The starting design was a 68-residue helical minibinder set against the strands of an SRPBCC family protein from Haloarculaceae. All structures here were modeled, so every binding effect is a prediction, not a measurement.

Target sequence: MGRSITGGSSVRHIDSRPLLEDPIVIVLDDSIAIDATPADIAAFVANLDANYTLLSDDHIHFASLTGDPTTEGATFCQFEYFRERIVGGRYLVESVDPERRYVFAVTGPRSLLGGRLEFSIEPTADGVVLTERLELGYSVPLVSAVVDRLVGIAFADTIDALRAHQREGLENFRTAIETGTATLDP

Starting binder sequence: MSEEDRKDLEELIKEVEELIEKYKDKPELYPDMVFEILMAIAKNAKNDKEMFKEFLEVAEELVEKKLG

On the binder's second helix, Pro31 and Val34 lay against target Leu65, with Pro31 also reaching Thr66. Binder Phe35 met target Leu65, Cys77 and Arg90, and binder Asp32 formed a salt bridge with that arginine. Binder Leu38, Met39 and Ala42 gathered around target Phe79. From the third helix, Phe52 covered target Ile60, His61, Phe79 and Ile86, flanked by binder Lys49 and Leu56.

## Variant 1: A45L

Binder Ala45, in helix 2, grazed target Ile86. A45L was a predicted regression from the incumbent, the best design so far. The variant could not be placed reliably on the target, possibly because leucine fitted poorly at this edge.

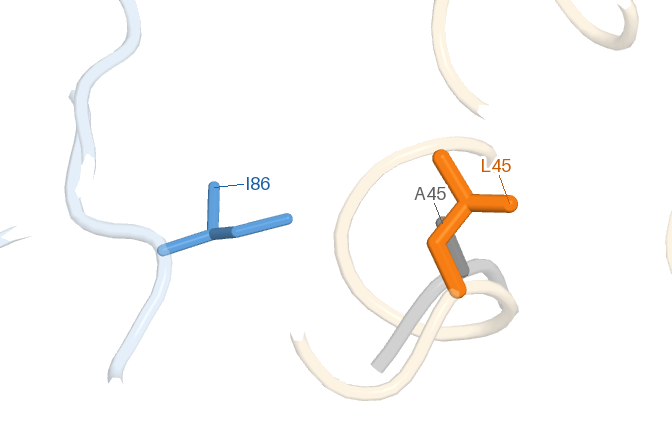
A45L beside target Ile86, with the old side chain gray, the new one orange and the target residue blue. In every panel, a dashed line is a polar contact in that particular model; only those that persist from model to model count as bonds in the text.

## Variant 2: D48F

Asp48, in the binder loop between helices 2 and 3, lightly touched target Ile86. In this binder, D48F was predicted to impair binding severely. No dependable pose emerged, suggesting that the loop accommodated a bulky ring here badly.

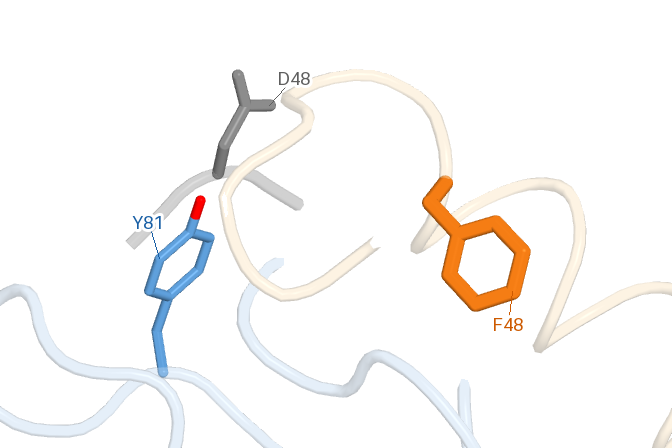
D48F near target Tyr81, with the variant laid onto the earlier design's pose.

## Variant 3: F52I

Binder Phe52 sat among target Ile60, His61, Phe79 and Ile86. The computed binding change for F52I was a large decrease. The binder's placement became uncertain; a shorter, branched side chain probably could not span the patch as the ring had.

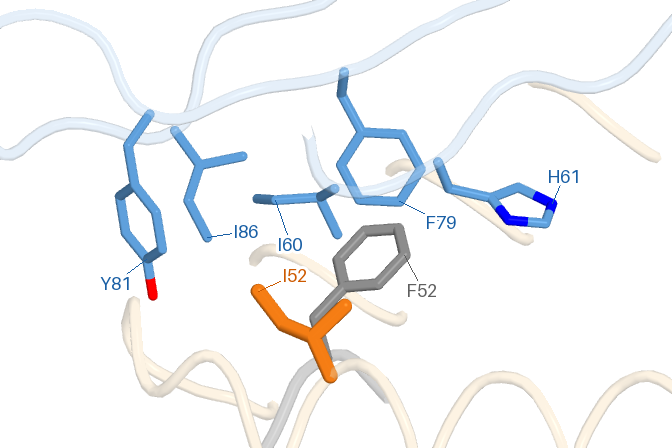
F52I among target Ile60, His61, Phe79, Tyr81 and Ile86.

## Variant 4: F35N

Binder Phe35 rested on target Leu65, Cys77 and Arg90. F35N was modeled as a major regression from the incumbent. It had no reliable pose, likely because a small polar amide could not replace the ring's broad nonpolar surface.

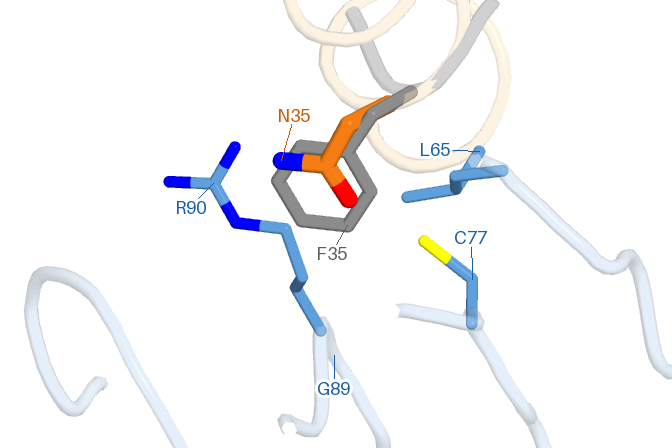
F35N with target Leu65, Cys77, Gly89 and Arg90.

## Variant 5: A45N

Binder Ala45 made only marginal contact with target Ile86. Introducing A45N had essentially no effect on predicted binding, and alanine stayed. Asparagine kept the same faint contact. Compared with leucine, its smaller, polar side chain may have been easier to accommodate at the rim.

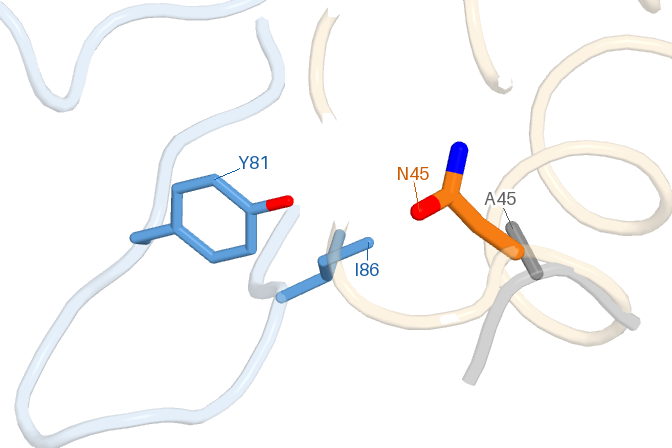
A45N near target Tyr81 and Ile86.

## Variant 6: A42I

Binder Ala42, in helix 2, lay against target Phe79. For A42I, the expected change in binding was a decrease. No convincing pose was found. Isoleucine branches next to the backbone, which may have crowded this close approach to the target.

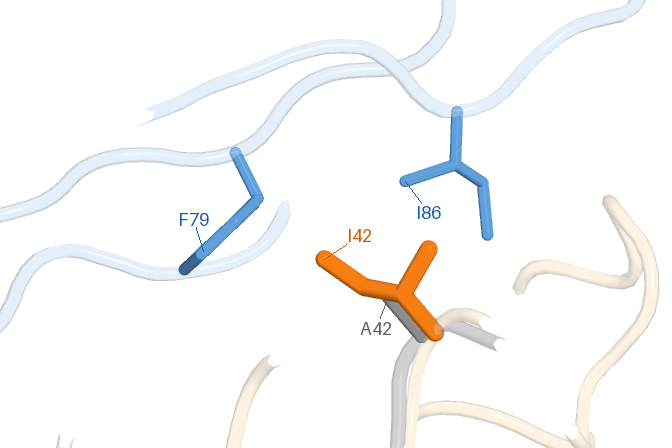
A42I beside target Phe79 and Ile86.

## Variant 7: D32S

Binder Asp32 paired with target Arg90. D32S represented a computed regression from the incumbent. Serine held no consistent target contact, so losing the salt bridge was the likely cost.

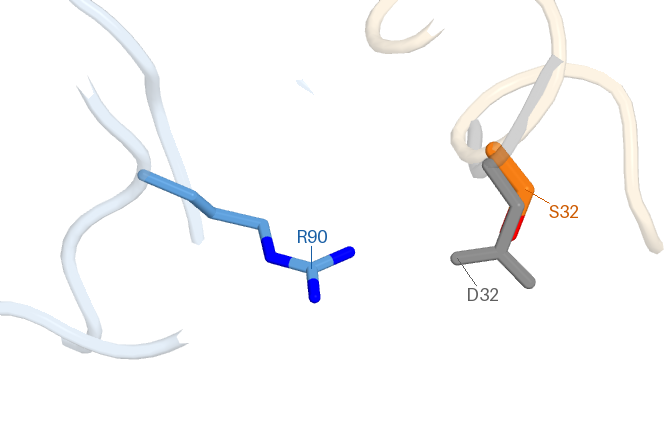
D32S with target Arg90.

## Variant 8: D48S

Binder Asp48 just brushed target Ile86 from the loop. When introduced, D48S was predicted to improve binding greatly, and this variant became the incumbent. Ser48 touched target Tyr81 and Ile86 too lightly to explain the gain. A small, neutral residue may have let the loop settle better than aspartate or phenylalanine did.

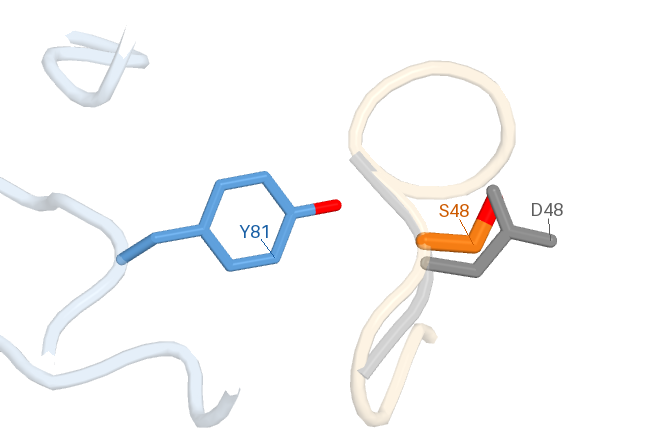
D48S near target Tyr81.

## Variant 9: M51K

Binder Met51, in helix 3, had no persistent contact with the target. The predicted binding change for M51K was an increase, making D48S/M51K the incumbent. Lys51 had no lasting partner either, so direct contacts did not explain the result.

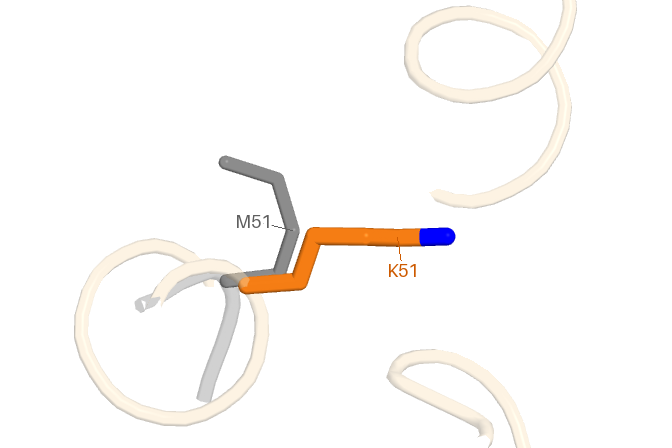
M51K, with no target residue close enough to draw.

## Variant 10: A42M

In the new incumbent, binder Ala42 met target Phe79 and Ile86. A42M amounted to no real predicted change and was not kept. Methionine retained both contacts, perhaps because its unbranched chain could bend where isoleucine could not. Other changes may have balanced out: binder Leu38 gained target Cys77 and binder Asn47 gained target Arg85 and Ile86, while binder Phe35 lost target Leu65 and the binder's backbone lost hydrogen bonds to target Tyr81.

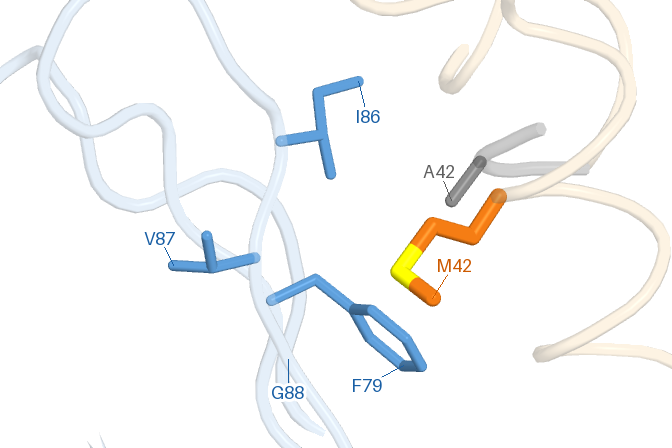
A42M with target Phe79, Ile86, Val87 and Gly88.

## Variant 11: N47P

The backbone of binder Asn47, in the loop, hydrogen-bonded to target Tyr81. In this design, N47P was expected to impair binding. Proline leaned on Tyr81 without that bond. Its ring removes the backbone NH and restricts loop shape, either of which could have caused the loss.

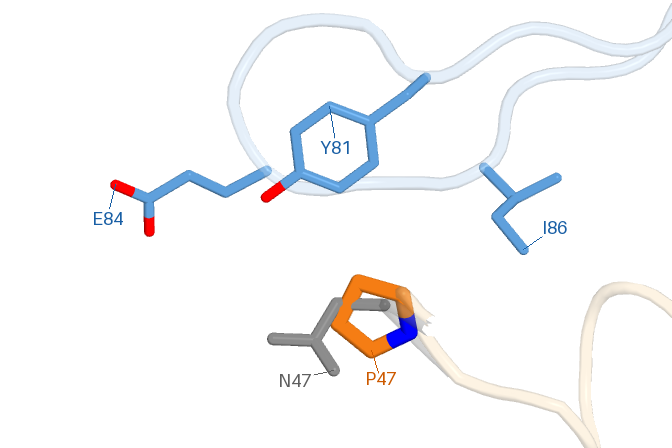
N47P near target Tyr81, Glu84 and Ile86.

## Variant 12: S48D

S48D restored aspartate where binder Ser48 had skimmed target Tyr81 and Ile86. The modeled change in binding was a decrease, so serine stayed. Asp48 grazed only Ile86. New contacts from binder Asn47 to target Arg85 and Ile86, and from binder Leu56 to target His61, apparently did not compensate, again suggesting a preference for a small, neutral residue.

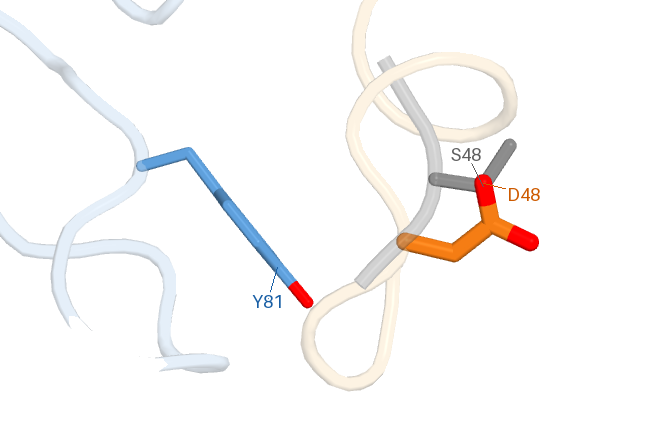
S48D beside target Tyr81.

## Variant 13: L29E

Binder Leu29, in helix 2, had no regular partner on the target. L29E showed essentially no computed change from the incumbent and was dropped. Glutamate also stayed clear of the interface, which probably explained the tolerance.

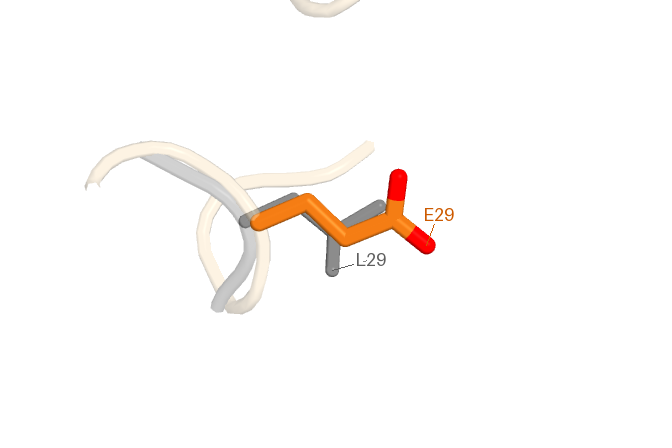
L29E, with no target residue near enough to show.

## Variant 14: K46M

Binder Lys46, in the loop, made glancing contact with target Arg85 and Ile86. Placed in this binder, K46M was predicted to impair binding sharply. Methionine kept only a faint touch on Ile86, a difference too small to explain the drop.

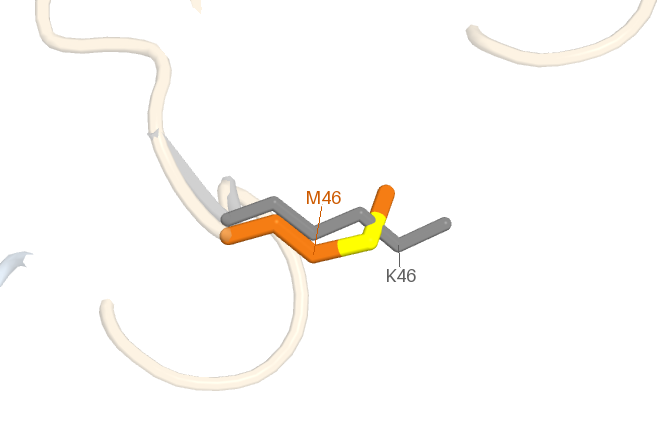
K46M, with no target residue within drawing range.

## Variant 15: V34K

Binder Val34, in helix 2, rested against target Leu65. The computed binding change for V34K was an increase, and V34K/D48S/M51K became the incumbent. Lysine kept the Leu65 contact and added a hydrogen bond to the backbone of target Ser64. Its hydrocarbon stem likely stood in for valine while its amine reached a new partner.

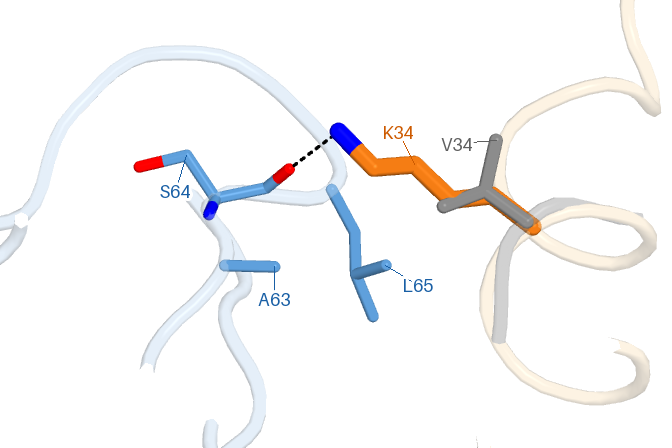
V34K with target Ala63, Ser64 and Leu65.

## Variant 16: K46F

Binder Lys46 now shared a backbone-to-backbone hydrogen bond with target Ile86. K46F was predicted to be about level with the incumbent, so lysine stayed. Phenylalanine preserved the bond, which needs no particular side chain, and lay against target Arg85. A positive charge thus seemed unnecessary here, although K46M had been tried in a different background.

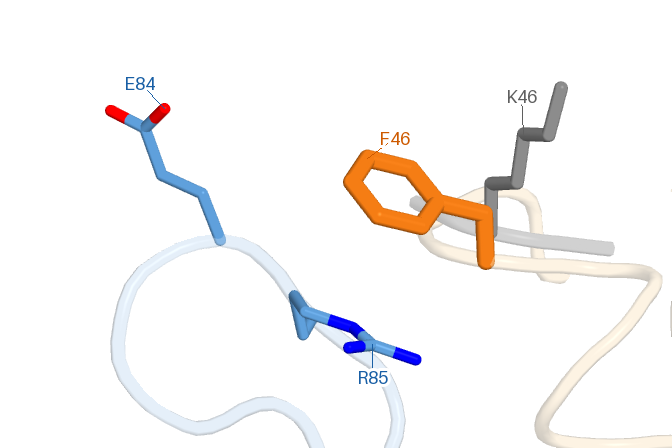
K46F near target Glu84 and Arg85.

## Variant 17: F52L

Binder Phe52 still bridged target Ile60, His61, Phe79 and Ile86. Introducing F52L greatly impaired modeled binding. As with isoleucine, no trustworthy pose remained, suggesting that this patch needed the ring's size and flat shape as well as its hydrophobicity.

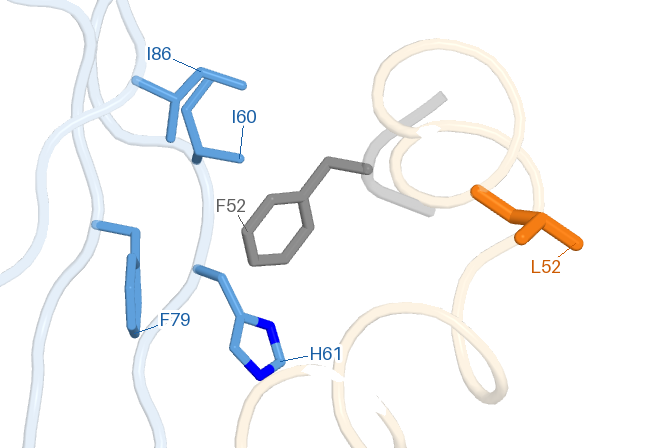
F52L laid onto the earlier design's pose, with target Ile60, His61, Phe79 and Ile86.

## Variant 18: N47R

Binder Asn47 held target Tyr81 through its own backbone. The expected binding change for N47R was essentially none, and the incumbent stood. Arginine kept that hydrogen bond and formed a salt bridge with target Glu84. Binder Phe35 also gained target Gly89, and binder Lys49 bonded to the backbone of target Asp57. Competition from water may have limited the value of the polar additions.

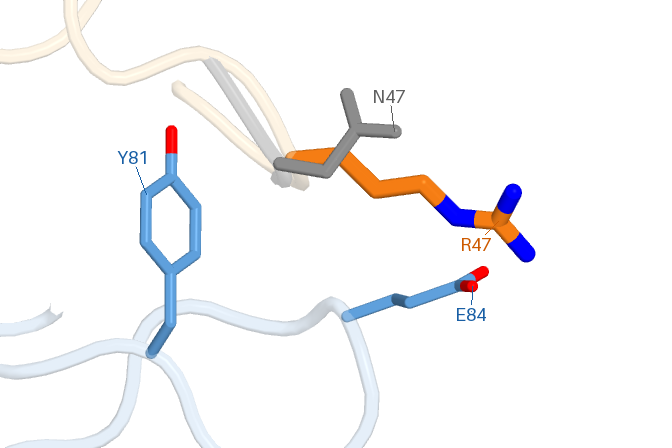
N47R with target Tyr81 and Glu84.

## The final design and what the target wants

The best design was V34K/D48S/M51K. It had a confidently modeled interface and was predicted to bind far better than the start.

Final binder sequence: MSEEDRKDLEELIKEVEELIEKYKDKPELYPDMKFEILMAIAKNAKNSKEKFKEFLEVAEELVEKKLG

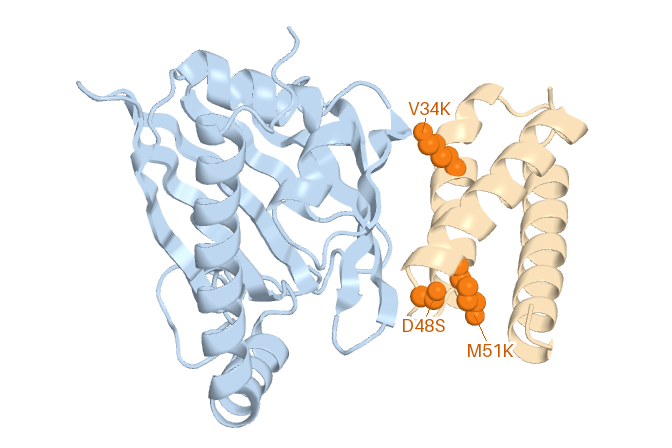
The whole final complex, with the target pale blue, the binder pale orange and the side chains of V34K/D48S/M51K as orange spheres.

The predictions favored two aromatic anchors on the binder: Phe52 over target Ile60, His61, Phe79 and Ile86, and Phe35 over target Leu65, Cys77 and Arg90. Between them, nonpolar binder Leu38, Met39 and Ala42 covered target Phe79, though only position 42 was varied. Around this core, they favored binder Asp32 opposite target Arg90, and binder Lys34 lying along target Leu65 to reach the backbone of Ser64.

The binder loop worked largely through its backbone, with position 46 bonding to target Ile86, and position 47, along with nearby 49, to target Tyr81. Small, neutral serine at binder position 48 gave the largest predicted gain, and lysine at 51 helped without steady target contact.

On the binder, the predictions argued against isoleucine or leucine at 52, asparagine at 35, serine at 32, isoleucine at 42, leucine at 45, methionine at 46, proline at 47, and phenylalanine or aspartate at 48. Extra contacts alone did not reliably improve predicted binding.